The starting design is a nanobody (VHH) directed at an antibiotic biosynthesis monooxygenase from Hyphomicrobiales, modelled with all three CDRs against a surface of strands and helices. The target sequence may be one domain of the protein. All structures and binding effects described here are computed, not measured.

Target: MPKFANVVTIEVAPGRRDQVVALLAAHKARLKSEPGTLQFEVLLPKDDDTKVLSFEMYRDAAAFEVHLNGASLAQLREETAGMVMKLHGVHCAVVD

Starting design: EVQLVESGGGLVQAGGSLRLSCVASGITLSFVRMAWYRQPPGNERDWVATIQGPKHKYADSVKGRFTVSRDNAKNTLYLQMNSLEPEDTATYYCWDSWFQIWGQGTLVTVSS

A model of the two together, with the target as the first chain:
Amino acid sequence: MPKFANVVTIEVAPGRRDQVVALLAAHKARLKSEPGTLQFEVLLPKDDDTKVLSFEMYRDAAAFEVHLNGASLAQLREETAGMVMKLHGVHCAVVD
Amino acid sequence: EVQLVESGGGLVQAGGSLRLSCVASGITLSFVRMAWYRQPPGNERDWVATIQGPKHKYADSVKGRFTVSRDNAKNTLYLQMNSLEPEDTATYYCWDSWFQIWGQGTLVTVSS
């Protein structure tokens, strides 16, 4: 199955970026229990403090579905309630 | 500022078809679970259909007649409603799993 990547942009509420980053880091740690989630990186745009990005790599599209239904993502959504203003993403193929 | 805007409702005769649209801003629909609900006059909102990735689920009352779909390029959720019955009369709402917000609704009236 071909690898599946996402780039997600999270627009954060004013003053909440550090909290969202900490919650994303905890989410990343919990993803060790999702073997189909191959990589999850939290990225900070250097010139825009209103956003946090994630780079995510999954074994395949089915592994991404497991992640979407996973307890860790559900927990992240609850923990970040009121702190995330917009959520945008791009599904990507990996170029070898 | 996340918004969901439904459209496409109207008056249709029993046996007819309608396609509802839900345009989203502030959220990319393919990253969340989306659903259609409906509220018949004087009643509670009832679940109709859910889409998450390639997976689709339907309430028993609409299975085989309704199809949920998504156009990722337009960031739009659809509900194709075929073989409409008077009991399908309701205001239809779309809903997202991340922000858990509702659109304003679009009224569908199915006449005998």
């Amino acid at each position: 199955m071909p690898k599946f990547a996402n780039v997600v942009t999270i627009e954060v509420a004013p003053g909440r970026r550090d909290q969202v980053v900490a919650l994303l880091a905890a989410h990343k740690a919990r993803l060790k229990s999702e073997p189909g989630t191959l990589q999850f990186e939290v990225l900070l745009p250097k010139d825009d403090d209103t956003k946090v990005l994630s780079f995510e790599m999954y074994r395949d599209a089915a592994a991404f579905e497991v992640h979407l239904n996973g307890a860790s993502l559900a927990q992240l959504r609850e923990e970040t309630a009121g702190m995330v203003m917009k959520l945008h993403g791009v599904h990507c193929a990996v170029v070898d | 500022e996340v918004q969901l805007v439904e459209s496409g409702g109207g008056l249709v005769q029993a046996g007819g078809s309608l396609r509802l649209s839900c345009v989203a801003s502030g959220i990319t629909l393919s990253f969340v679970r989306m659903a259609w609900y409906r509220q018949p006059p004087g009643n509670e909102r009832d679940w109709v259909a859910t889409i998450q990735g390639p997976k689709h689920k339907y309430a028993d009352s609409v299975k085989g007649r309704f199809t949920v779909s998504r156009d990722n390029a337009k960031n739009t959720l659809y509900l194709q409603m075929n073989s409409l019955e008077p009991e399908d009369t309701a205001t239809y709402y779309c809903w997202d799993s991340w922000f858990q917000i509702w659109g304003q609704g679009t009224l569908v009236t199915v006449s005998s």

Numbering is sequential along each chain and follows no antibody scheme. In CDR1, binder G26 and T28 form backbone hydrogen bonds with L87 on a target strand, while S30 and F31 lie against target H91. In CDR2, binder Q52 and P54 meet the target helix bearing E65, L68 and N69. In CDR3, binder W98 and F99 cover a largely nonpolar patch that includes target L73, L76, V84 and L87. Every change is made in the binder, and every variant is compared with the parent, the best design up to that point. A variant's changes are carried forward only if it becomes the parent.

The first variant, G26F+I27Y+S30N, alters CDR1. G26 bonds to the backbone of target L87, I27 grazes target L87 and H88, and S30 hydrogen-bonds to target H91. Introducing these changes sharply lowers the predicted affinity. No reliable pose emerges, though two new aromatic rings may crowd the pairing of the backbones.

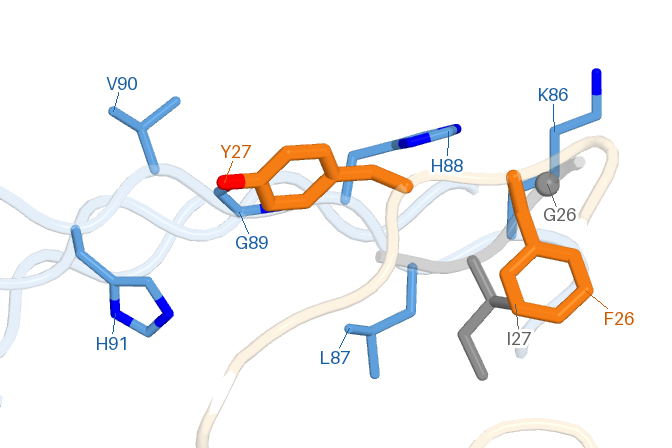
G26F and I27Y, laid onto the parent's pose near target K86 to H91, with old side chains gray, new ones orange and target residues blue. Each close-up shows one of several predicted models, with close polar atoms joined by dashes; the discussion ignores those that don't recur across predictions.

F31T+Q52Y+W98F touches all three loops. F31 contacts target N6, V8, F64 and G89 to H91, Q52 rests on target L68 and hydrogen-bonds to N69, and W98 lies against target L73, L76, R77 and L87. The changes greatly decrease the computed affinity, and the binder cannot be placed with confidence. Shrinking two large nonpolar side chains at once plausibly removes too much buried surface.

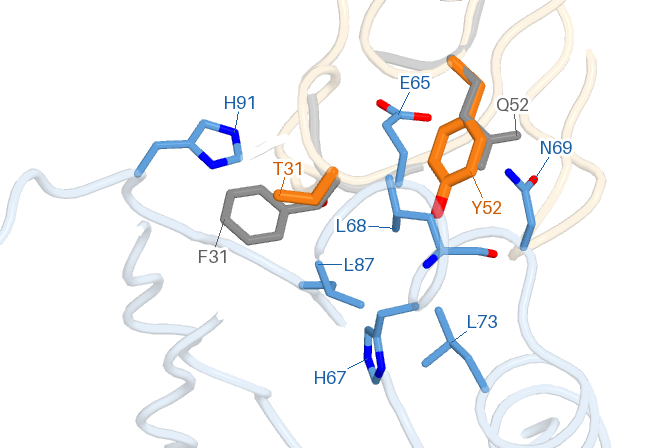
F31T and Q52Y, laid onto the parent's pose near target E65, L68, N69 and H91.

S30E+S97F+W98F replaces the serine bonded to target H91, a serine that skims target R77, and the tryptophan beside it. This binder is predicted to underperform the parent by a wide margin. Its placement is uncertain. W98F has now appeared in two weaker variants, which casts suspicion on the smaller ring without isolating its effect.

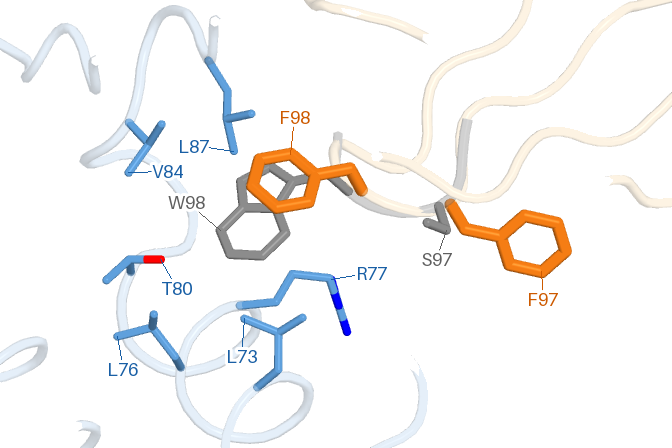
S97F and W98F, laid onto the parent's pose near target L73, L76, R77 and L87.

In I27L+R33I+Q52Y, I27 has only marginal contact with target L87 and H88, R33 has no lasting contact, and Q52 meets target L68 and N69. The variant is predicted to leave the binder better able to bind, and it becomes the parent. L27 settles against target L87, I33 brushes target L68 and N69, and Y52 lies on target E65 and N69. Binder K55 and Q100 also gain contacts, with target E65 and R77 respectively. Closer packing and the removal of a charge near target L68 may both help, although the credit cannot be divided. Y52 is evidently tolerated in this setting.

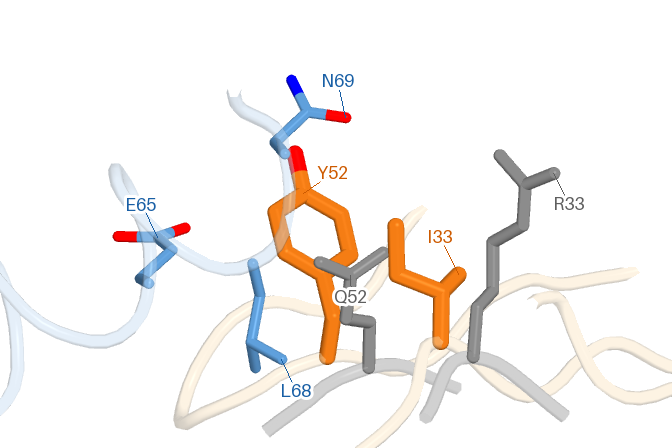
R33I and Q52Y beside target E65, L68 and N69.

T28L+W98E affects two well-connected residues. T28 bonds to the backbone of target L87 and G89 and leans on H88, while W98 covers the target leucines and R77. Introducing the pair lowers the predicted affinity substantially, leaving no dependable pose. Leucine lacks threonine's hydroxyl, and glutamate, despite the nearby arginine, is probably a poor partner for a leucine-rich patch.

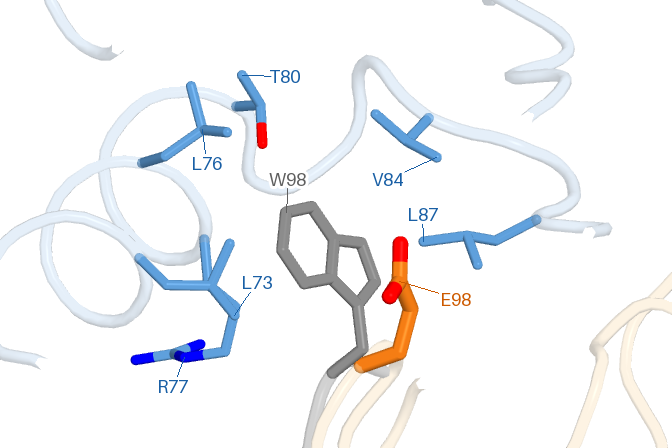
W98E, laid onto the parent's pose near target L73, L76, R77 and L87.

G53W+S97W enlarges two small residues that only graze target L68 and R77, respectively. The changes markedly decrease the computed affinity. W53 reaches target F4, F64 and H91, and W97 reaches target L73, A74 and R77. However, binder S30 loses its hydrogen bond to target H91, L27 leaves target L87, and F31 leaves target N6. The added bulk seems to gain contacts at the cost of the CDR1 fit.

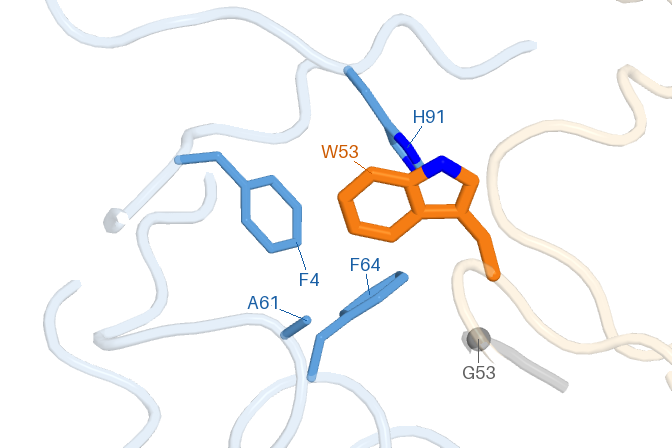
G53W beside target F4, A61, F64 and H91.

F31L+Y52T replaces the phenylalanine spanning target N6, V8, F64 and G89 to H91, together with the tyrosine on target E65 and N69. This binder is predicted to outbind the parent and takes its place. L31 contacts target V8, L87, H88 and G89, T52 contacts target E65 and L68, and binder P54 gains target A61. The smaller side chains may let both loops seat more comfortably, with leucine preserving nonpolar character at position 31. Neither change is tested alone.

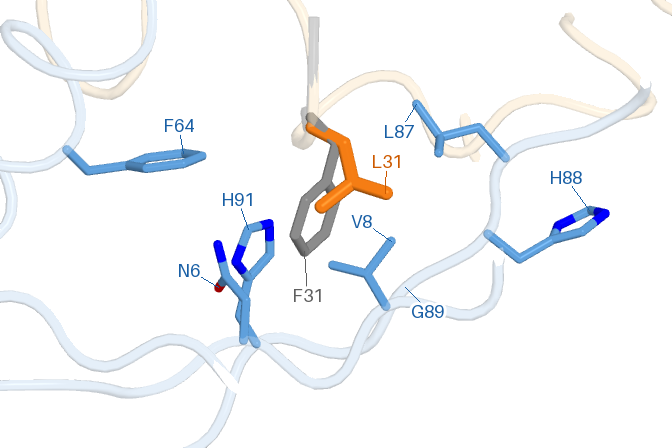
F31L among target V8, F64, L87, H88 and G89.

S97D+F99M alters the serine at the edge of target R77 and the phenylalanine lying along target V84 to L87. The variant is expected to leave the binder far less able to bind. D97 forms a salt bridge with target R77, but M99 retains only target V84 and M85. Binder I33, T52 and P54 also lose their contacts with target L68, E65 and A61, respectively. The new charge pair apparently cannot make up for the lost packing.

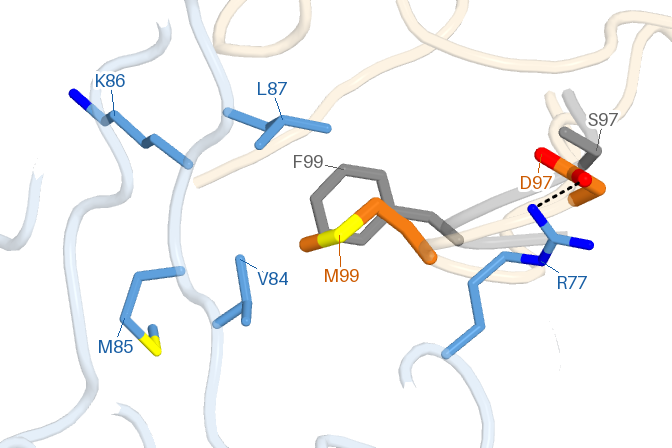
S97D and F99M beside target R77 and V84 to L87.

K55N+W98I removes a lysine that by now forms a salt bridge with target E65, and the tryptophan on target L73, L76, R77 and L87. Introducing these changes strongly lowers the predicted affinity, and no convincing pose is found. Asparagine cannot supply the charge, and isoleucine, although nonpolar, probably cannot span the patch.

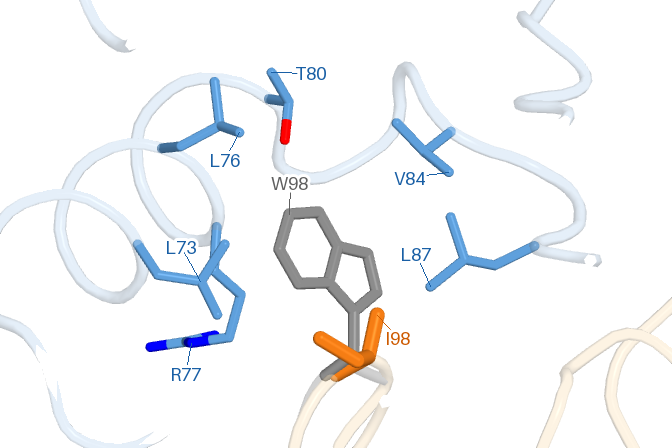
W98I, laid onto the parent's pose near target L73, L76, R77 and L87.

G26Q+S30I+W98M replaces the glycine paired with target L87, the serine bonded to target H91, and the same tryptophan. The changes decrease the computed affinity considerably. The binding position is unresolved. Isoleucine has no hydroxyl to offer the histidine, and flexible methionine may be an inadequate substitute for a broad, rigid ring.

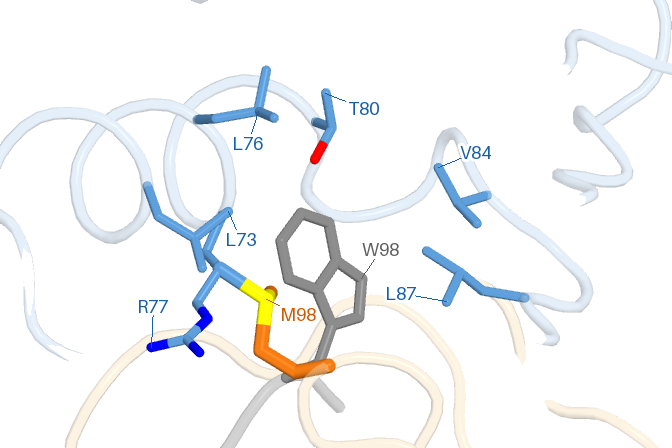
W98M beside target L73, L76, R77 and L87.

T28R+S30F exchanges the two hydroxyl-bearing CDR1 residues that contact target L87 to G89 and H91. This binder is predicted to fall far short of the parent. Without a trustworthy pose the cause is uncertain, but both replacements are bulky for a loop that runs so close to the strand.

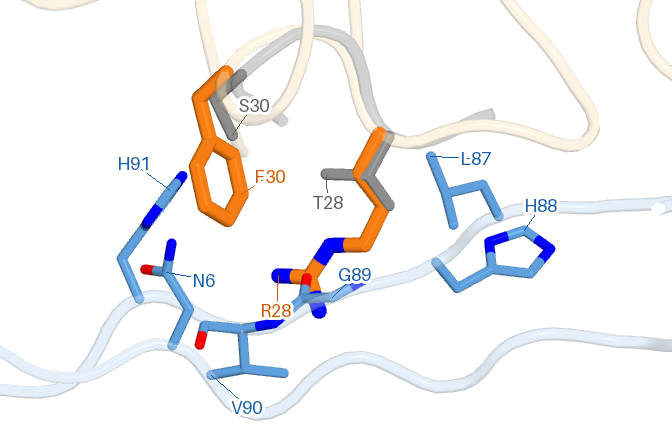
T28R and S30F, laid onto the parent's pose near target L87 to H91.

In V32R+T52Y, V32 lightly touches target L68 and L87, and T52 sits on target E65 and L68. The variant is expected to leave the binder much less able to bind, and it has no well-defined pose. Because an earlier parent accommodates Y52, a long, charged arginine near two target leucines is the likelier problem, though the tyrosine could behave differently alongside L31.

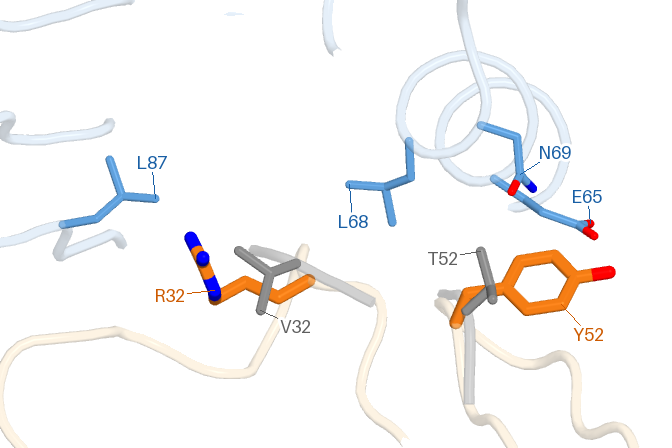
V32R and T52Y, laid onto the parent's pose near target E65, L68, N69 and L87.

S30R+V32S changes the serine bonded to target H91 and the valine near target L68 and L87. Introducing the pair steeply lowers the predicted affinity. The complex is not reliably modelled. Arginine may be too long to reproduce serine's hydrogen bond, and S32 makes a nonpolar spot polar.

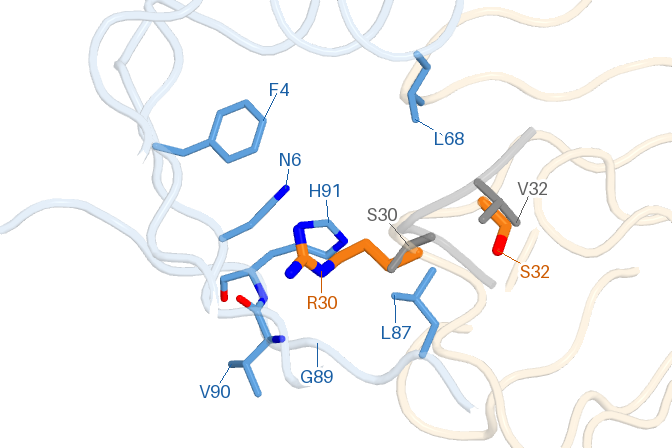
S30R and V32S, laid onto the parent's pose near target L68, L87 and H91.

L31Y+I33V alters the leucine against target V8 and L87 to G89, and the isoleucine against target L68. The changes greatly decrease the computed affinity, with no credible pose. Phenylalanine fits at position 31 in earlier designs, so ring size alone is an unlikely explanation. Burying tyrosine's hydroxyl, or shortening the reach toward target L68, may be responsible.

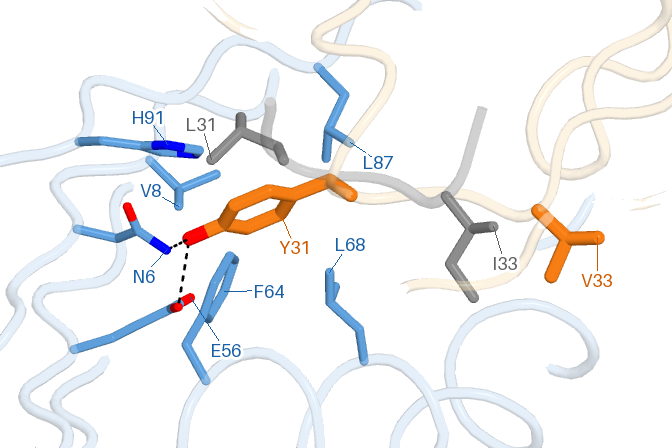
L31Y and I33V, laid onto the parent's pose near target V8, F64, L68 and L87.

L27Y+G53S replaces the leucine on target L87 and the glycine just touching target L68. This binder is predicted to underperform the parent badly. Y27 keeps the L87 contact, and S53 gains packing and a backbone hydrogen bond with target E65. Yet binder L31, T52 and P54 lose target G89, L68 and A61, respectively. With gains as well as losses, the contacts do not clearly explain so large a drop.

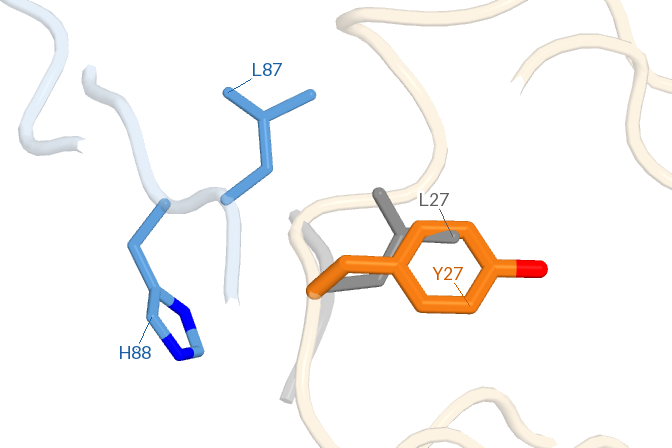
L27Y beside target L87 and H88.

L31T+Q100G shortens the leucine on target V8 and L87 to G89, and the glutamine on target R77. The variant is expected to leave the binder far less able to bind. T31 keeps only target G89, and G100 makes no persistent contact. Binder T28 gains packing on target G89 and S97 a backbone hydrogen bond to target R77, but these seem not to repay the lost side-chain surface.

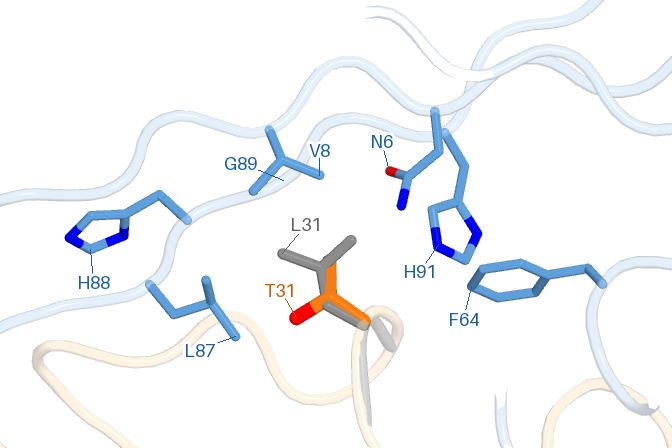
L31T among target V8, F64, L87, H88 and G89.

S97I+F99E changes the serine bordering target R77 and the phenylalanine along target V84 to L87. Introducing the pair lowers the predicted affinity severely, and the pose becomes uncertain. Glutamate probably suits this mostly nonpolar stretch poorly, even with target K86 nearby.

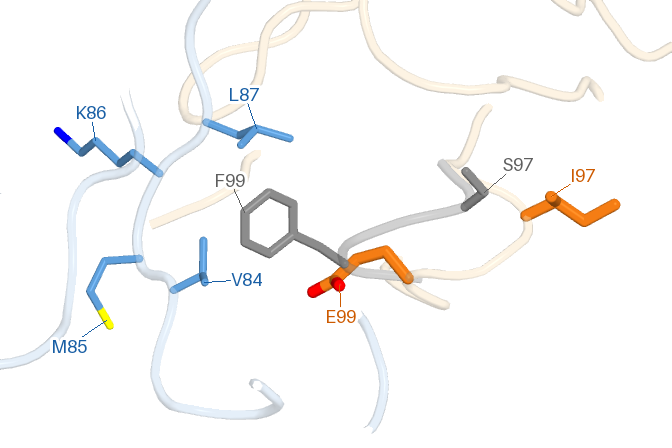
S97I and F99E, laid onto the parent's pose near target V84 to L87.

T28G+S30G+P54Q removes the side chains that meet target H88 and H91 and replaces the proline on target A61. The changes sharply decrease the computed affinity, and no pose is well supported. Losing two hydroxyls while making both loops more flexible could account for this.

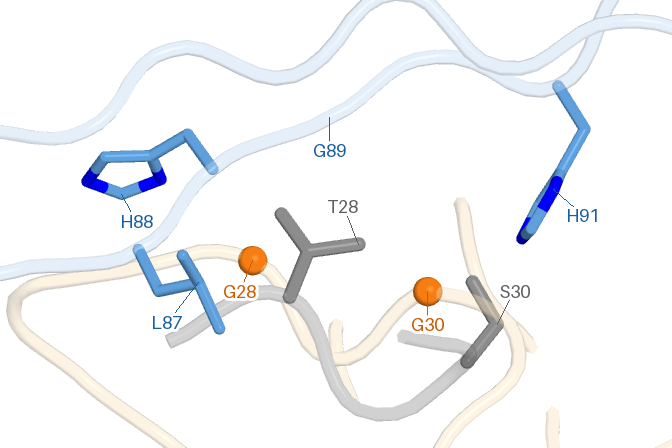
T28G and S30G, laid onto the parent's pose near target L87, H88, G89 and H91.

The best design overall is the F31L+Y52T variant, which differs from the start by I27L+F31L+R33I+Q52T. It is predicted to bind far better than the starting design, and its interface is modelled with confidence.

Final design: EVQLVESGGGLVQAGGSLRLSCVASGLTLSLVIMAWYRQPPGNERDWVATITGPKHKYADSVKGRFTVSRDNAKNTLYLQMNSLEPEDTATYYCWDSWFQIWGQGTLVTVSS

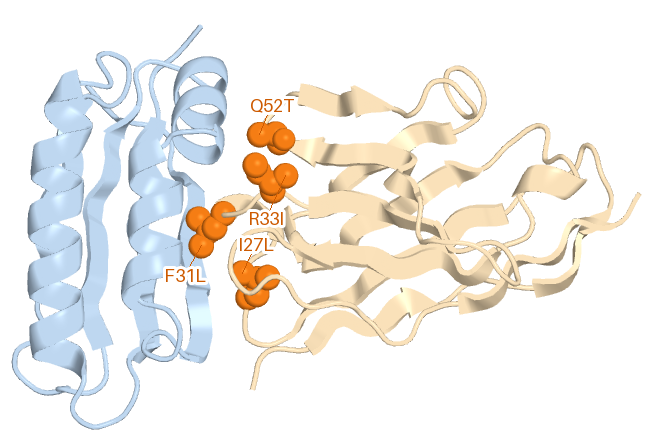
The final complex, with the target pale blue, the binder pale orange and the side chains that differ from the start as orange spheres.

The predictions favor a CDR1 that lies close along target L87 to H91, with G26 and T28 pairing with the backbone and small hydroxyl side chains at binder positions 28 and 30. Around these they favor medium-sized aliphatic residues: L27 on target L87, L31 between target V8 and L87, I33 on target L68, and V32 left in place. In CDR2 they favor compact T52 and G53, P54 against target A61, and a positive charge at position 55 for target E65. In CDR3 they favor broad aromatic rings, W98 on target L73, L76, R77 and L87 and F99 along target V84 to L87, with Q100 on target R77.

Because every variant combines changes, these preferences are inferred from combinations. The patterns to avoid, by the same predictions, are bulk at binder positions 26, 28, 30, 53 and 97, threonine or tyrosine at 31, polar residues at 32, and smaller or charged replacements for W98 and F99. An added hydrogen bond or salt bridge appears to be worth little when packing elsewhere is lost.